A nanobody against the CENTRORADIALIS-like protein of Arabidopsis thaliana

A histidine, able both to stack and to hydrogen-bond, sits on a helix among two glutamates and an arginine in the Arabidopsis CENTRORADIALIS-like protein. That helix and the loops near it formed the site for a nanobody binder. All structures and outcomes described here were computed, and none was tested by experiment.

Target sequence: MARISSDPLMVGRVIGDVVDNCLQAVKMTVTYNSDKQVYNGHELFPSVVTYKPKVEVHGGDMRSFFTLVMTDPDVPGPSDPYLREHLHWIVTDIPGTTDVSFGKEIIGYEMPRPNIGIHRFVYLLFKQTRRGSVVSVPSYRDQFNTREFAHENDLGLPVAAVFFNCQRETAARRR

Starting nanobody: QVQLVESGGGLVQPGRSLRLSCAASGYTVSKGYNAWYRQAPGKQRELVASISRKGKTNYADSVKGRFTISRDNGKNTVYLQMNSLKPEDTAVYYCNVLSYGYWGQGTQVTVSS

Computed backbone of the complex, before any changes:
Amino acid sequence: MARISSDPLMVGRVIGDVVDNCLQAVKMTVTYNSDKQVYNGHELFPSVVTYKPKVEVHGGDMRSFFTLVMTDPDVPGPSDPYLREHLHWIVTDIPGTTDVSFGKEIIGYEMPRPNIGIHRFVYLLFKQTRRGSVVSVPSYRDQFNTREFAHENDLGLPVAAVFFNCQRETAARRR
Amino acid sequence: QVQLVESGGGLVQPGRSLRLSCAASGYTVSKGYNAWYRQAPGKQRELVASISRKGKTNYADSVKGRFTISRDNGKNTVYLQMNSLKPEDTAVYYCNVLSYGYWGQGTQVTVSS
């Protein structure tokens, strides 16, 4: 009998909907507004996530480089996500033991603006084969495919992931 | 309306070959990421092979050198050529051509003497 997973990435279907697995080989922390750390499956208001967060990479060494991807698999809404995925942010060449401010921003941070239902906003960290190895970059944000992006750039499976839930601000505050 | 129809499975002896087909409608296979997954009884579904829009391929370690993913854009079909089949390859094989999470009924491959 297969064991039921308690992994929040499995329960939240980030594994499955976005990636095939997560190696969890590196610790990544995502902190909005200096004090709002992202925890898997917790809800944040759009007003909390307006500006890019601090993203720290706790692992690897100075010779390792990482790519950060932020994506929304629930577009236009979670019931029928026929536009999956919407790309929100890509930063490449982040040195191990540092944070995103040391990387190269390829796709600028776009604040979450979910309209229909509760969306997952997924942060993924990939280990690069070398500095500058990410050369195949998207020209658009809609119908982004994380698996394809990782495959094209030899990124393999993500080494860290975290997600939060977010819905339209007025809907969130009525609850 | 994306539809995926897998075919080509069956019962074969070890060491033989099969070719699986995934016919797509409502979707152009050359414009997307195409993959084959498999699921054996009591196990999690695993990625077997994938092919990107640019034609870059990737394979699970357990099938490298034996399996080949390809596509025929004229027939809008993705293939999995499976050579030197082993009993460990016994599974239901599923095609995935988009991130939509569409999973057909799959096609059974059984490798047994």

Residues are numbered sequentially along each chain, not by an antibody scheme. At the start, the binder's CDR2 lay along target E148, H151 and E152, with Y33 of CDR1 alongside. Framework Y37 hydrogen-bonded to target D20 and R147, and CDR3 reached target Y82.

The first trial made Y100->N in CDR3, where the tyrosine rested against target Y82. The variant was predicted to keep about the same affinity, and the starting design remained the running best. The asparagine lay against target R84, while binder S99 gained a hydrogen bond to target R147, perhaps offsetting the lost aromatic contact.

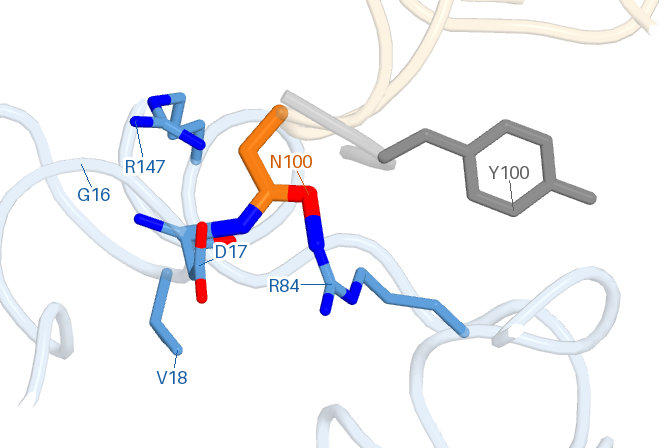
Y100->N near target D17, R84 and R147, with the old binder laid onto the new pose, the old side chain gray, the new one orange and target residues blue. These views use one predicted model apiece and draw its polar contacts as dashes; the text counts only contacts that most of the models share.

In CDR2, S52->T replaced a serine that touched target E148 and E152 and hydrogen-bonded to the latter. This counted as a gain for predicted binding and was kept. Threonine made the same contacts, so its advantage may lie in a methyl group that fills space while preserving the hydroxyl.

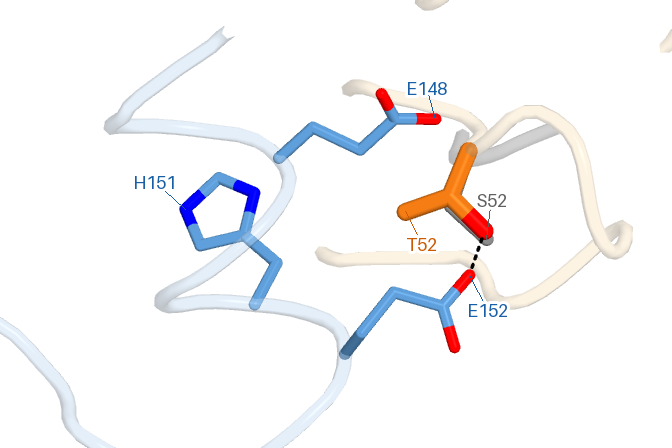
S52->T with target E148, H151 and E152.

Next came T57->I + N58->L, also in CDR2. In the running best, T57 had no lasting contact with the target and N58 lay against target H151. Swapped in together, the mutations boosted predicted binding and were carried forward. I57 grazed H151, and L58 both touched it and hydrogen-bonded to it through the backbone, although binder Y33 lost a contact with target N145. Nonpolar surface beside the histidine ring may have helped, but this trial could not divide the credit.

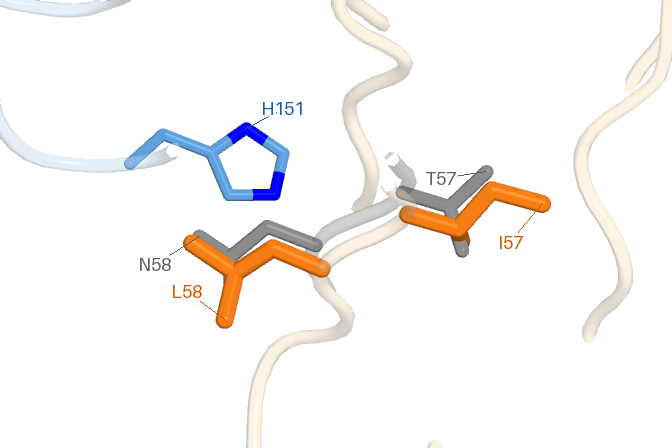
T57->I + N58->L with target H151.

L98->N + G101->P altered two CDR3 residues that made no regular contact with the target. The variant gained predicted affinity and became the running best. N98 formed a backbone hydrogen bond to target N145, and P101 settled against target P81. Elsewhere, binder R53 bonded to the backbone of target Q143, binder S99 bonded to target R147, and binder Y33 exchanged target H151 for N145. Proline may have stiffened the loop in a useful shape, though neither mutation was tried alone.

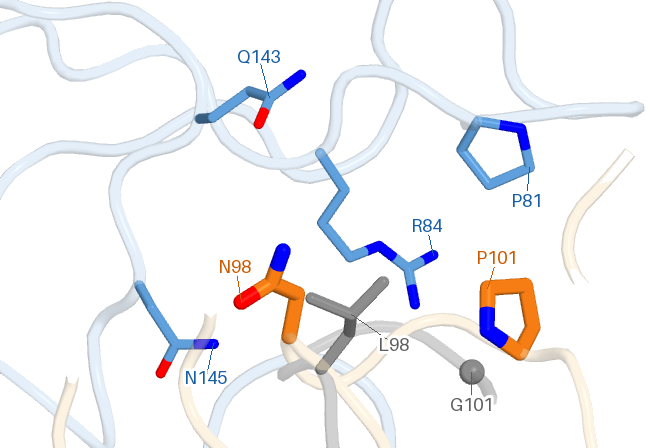
L98->N + G101->P with target P81, R84, Q143 and N145.

V29->L lengthened a CDR1 side chain that stood clear of the target. The result was a gain for modelled binding, and the leucine stayed. It formed no persistent contact either, so the interface offered no explanation; better packing within the binder was one possibility.

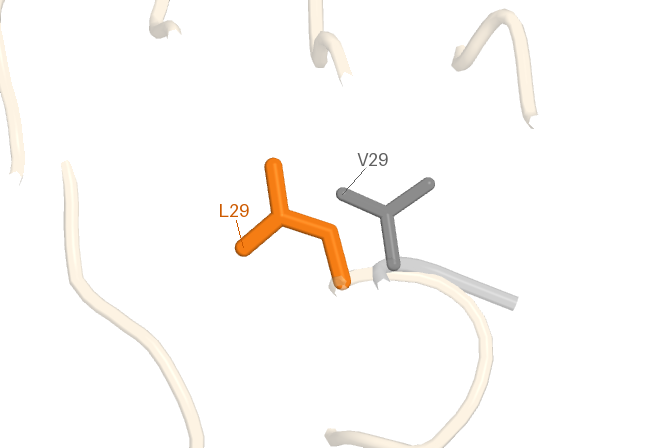
V29->L, with no target residue close enough to be drawn.

Y33->E + N98->R put charges into CDR1 and CDR3. The tyrosine had lain across target N145, R147 and E148, and the asparagine had its backbone bond to N145. Placed in the running best, the pair severely impaired predicted binding and was discarded. E33 hydrogen-bonded to target H151 and the backbone of E148. R98 kept the N145 bond and formed a salt bridge with target D20, but pressed against the like-charged R147. Binder R53, S99 and Y100 lost hydrogen bonds to target Q143, R84 and Y82, respectively. Losing the ring and crowding like charges probably outweighed the new bonds.

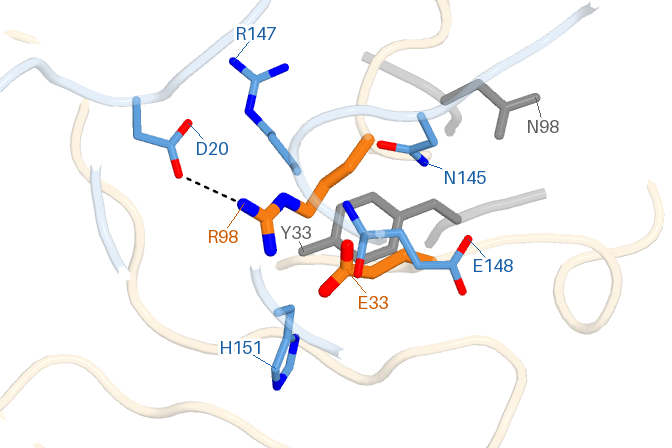
Y33->E + N98->R with target D20, N145, R147, E148 and H151.

R53->L replaced a CDR2 arginine that lay along target E148, formed a salt bridge and a backbone hydrogen bond with it, and also bonded to the backbone of target Q143. The variant lost a great deal of predicted affinity and was set aside. Of those contacts, leucine retained only the backbone bond to E148. Binder N98 gained a bond to target N145, but binder Y33, S99 and Y100 each lost a contact. The arginine's charge and reach seemed to steady the interface well beyond CDR2.

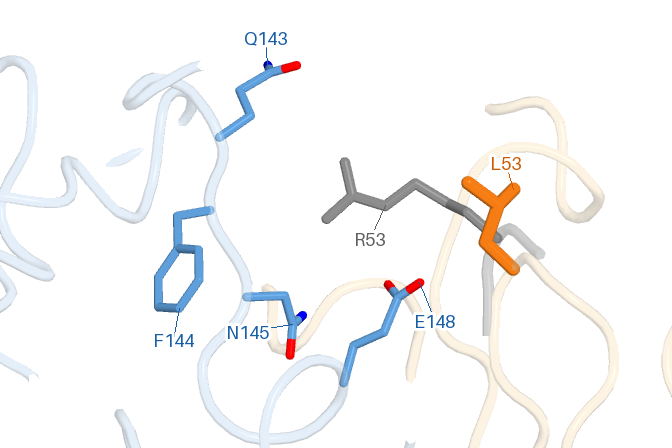
R53->L with target Q143, F144, N145 and E148.

In CDR3, Y102->W exchanged a tyrosine that hydrogen-bonded to target D80. The prediction was a gain for binding, and the mutation joined the running best. Tryptophan gave up that bond and spread over target D80, P81 and Y82. Broad ring contact apparently suited this loop better than a single polar link.

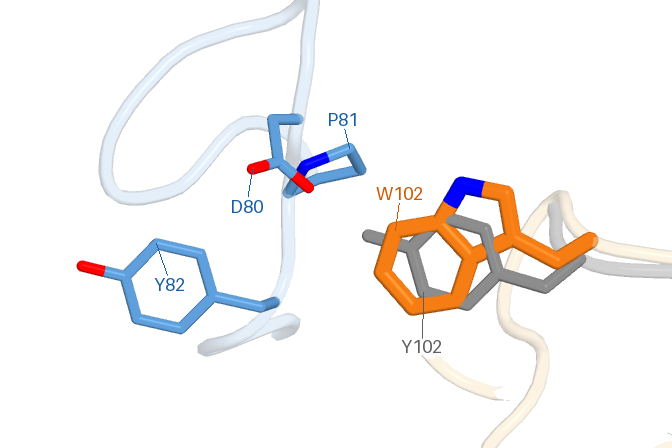
Y102->W with target D80, P81 and Y82.

Y33->A + N98->S shortened the binder tyrosine that covered target N145, R147 and E148, along with the asparagine whose backbone bonded to N145. Introduced into the running best, these changes sharply weakened predicted binding and were dropped. The nanobody adopted a different pose, with A33 against target L83 and S98 making a backbone bond to target N115. Loss of the tyrosine ring was a plausible cause, shared with the earlier pair at these positions, but position 98 had changed both times too.

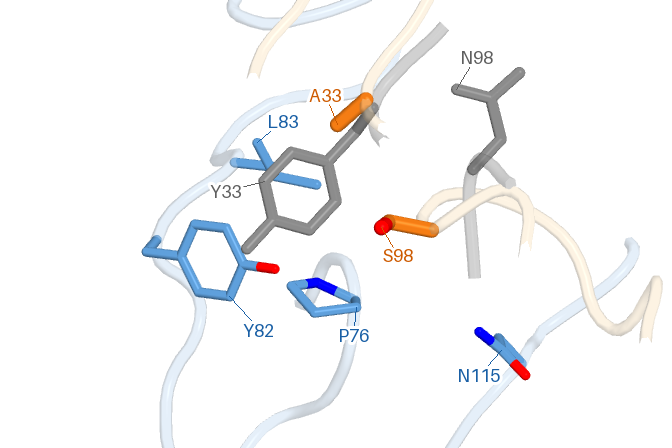
Y33->A + N98->S with target P76, Y82, L83 and N115, the old binder laid onto the new pose.

Y27->Q replaced a CDR1 tyrosine that only brushed target Q143. The variant was predicted to lose much of its affinity and was not kept. Glutamine made no consistent contact, but so small a change at the interface did not explain so large an effect. The ring may have supported the shape of CDR1.

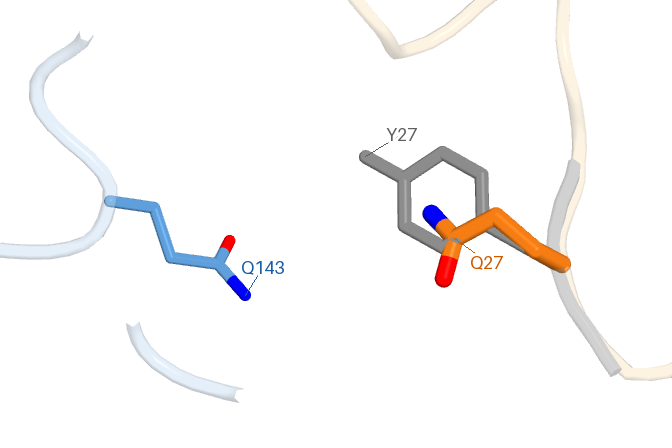
Y27->Q with target Q143.

S50->I enlarged a CDR2 serine in faint contact with target H151. This amounted to a heavy loss for predicted binding, and the serine stayed. The variant could not be placed reliably on the target, so its contacts were unknown. A bulky, branched side chain may not have fitted beside the histidine.

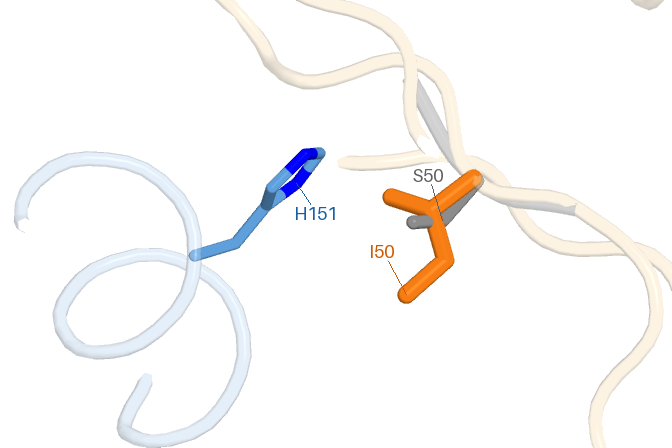
S50->I with target H151, the variant laid onto the earlier design's pose.

L58->F changed the CDR2 leucine that touched target H151 and bonded to it through the backbone. Swapped into the running best, it left predicted binding essentially unaltered and was not adopted. Phenylalanine still met H151, without the hydrogen bond, suggesting that this position had room for a ring but little use for one.

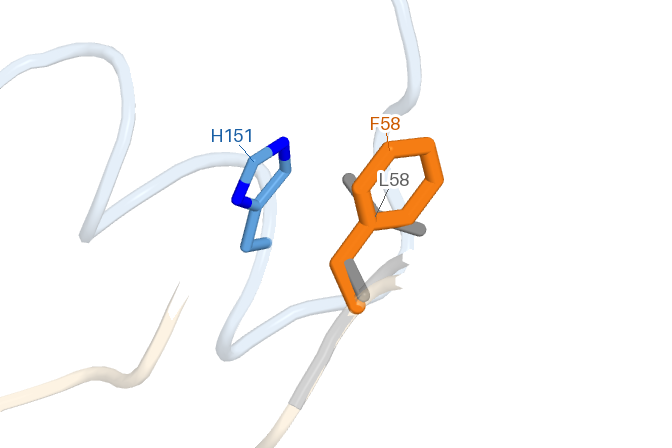
L58->F with target H151.

K54->L replaced a CDR2 lysine that hydrogen-bonded to target S136 and lay against target E152. The variant lost predicted affinity, so the lysine was retained. Leucine preserved the contact with E152 but could not bond to S136, and removing a positive charge beside a glutamate probably added to the cost.

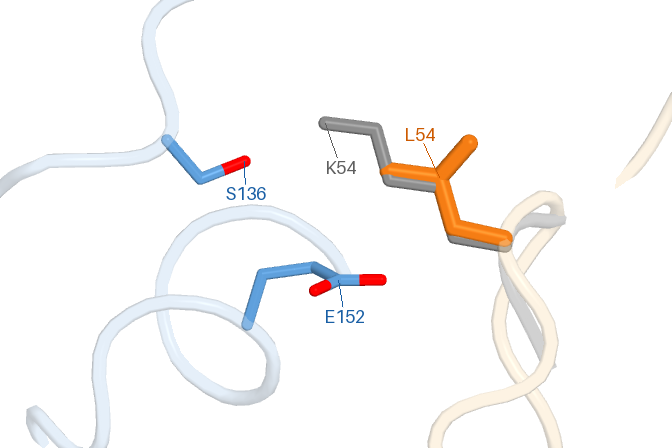
K54->L with target S136 and E152.

T52->R altered the CDR2 threonine, which by then nestled among target E148, H151 and E152 and hydrogen-bonded to E152. The outcome was a large loss for computed binding, and the mutation was rejected. No dependable pose emerged. Although the glutamates might seem to invite arginine, a space that accepted serine and threonine was probably too tight for it.

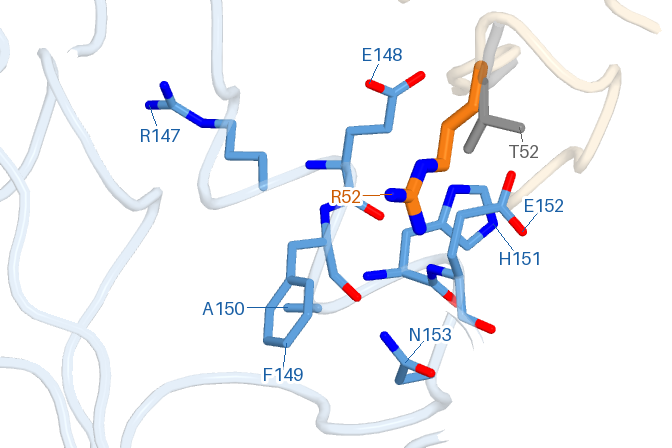
T52->R with target residues R147 to N153, the variant laid onto the earlier design's pose.

L58->N restored the original CDR2 residue in place of the leucine that lay against target H151 and made a backbone bond to it. In the running best, this change had little effect on predicted binding, and leucine was kept. Asparagine still touched H151, though that bond was lost, as was one from binder K56 to the backbone of target E152. Since three different side chains served about equally here, the earlier gain from T57->I + N58->L may have owed more to the isoleucine.

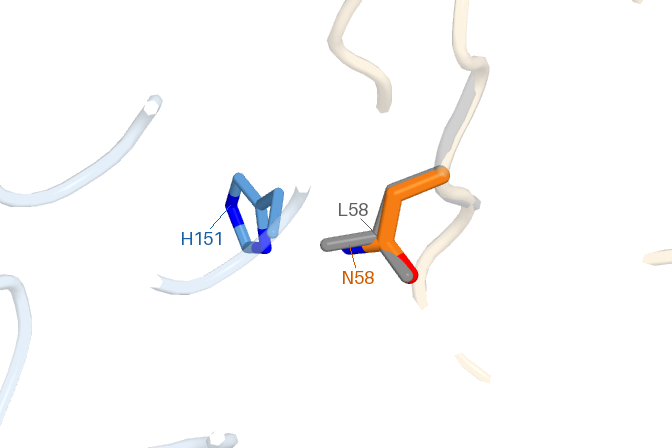
L58->N with target H151.

The best design overall carried V29->L + S52->T + T57->I + N58->L + L98->N + G101->P + Y102->W. It was predicted to bind far better than the starting nanobody, with a confidently modelled interface.

Final nanobody: QVQLVESGGGLVQPGRSLRLSCAASGYTLSKGYNAWYRQAPGKQRELVASITRKGKILYADSVKGRFTISRDNGKNTVYLQMNSLKPEDTAVYYCNVNSYPWWGQGTQVTVSS

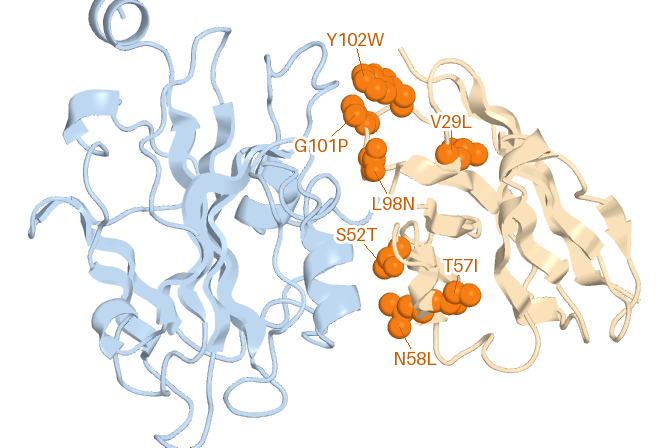
The whole final complex, with the target pale blue, the binder pale orange and the side chains that differ from the start as orange spheres.

Against the target's helix, the predictions favored a binder with small side chains close in and long, basic ones reaching out: serine at 50, threonine at 52, arginine at 53 for target E148 and Q143, and lysine at 54 for target S136 and E152. Binder K56, paired with target D154, and Y37, bonded to target D20 and R147, also carried the interface but were never varied. Over target N145, R147 and E148, binder Y33 with N98 was preferred to either alternative pair. The target loop from D80 to Y82 suited rings, with tryptophan at binder 102 and proline at 101, the latter tested only alongside N98. Binder positions 58 and 100 were tolerant when tried, whereas Y27 and L29 mattered despite little or no contact. The predictions argued against bulk at 50 or 52, against trading the basic residues at 53 and 54 for leucine, and against a charged or shortened pair at 33 and 98.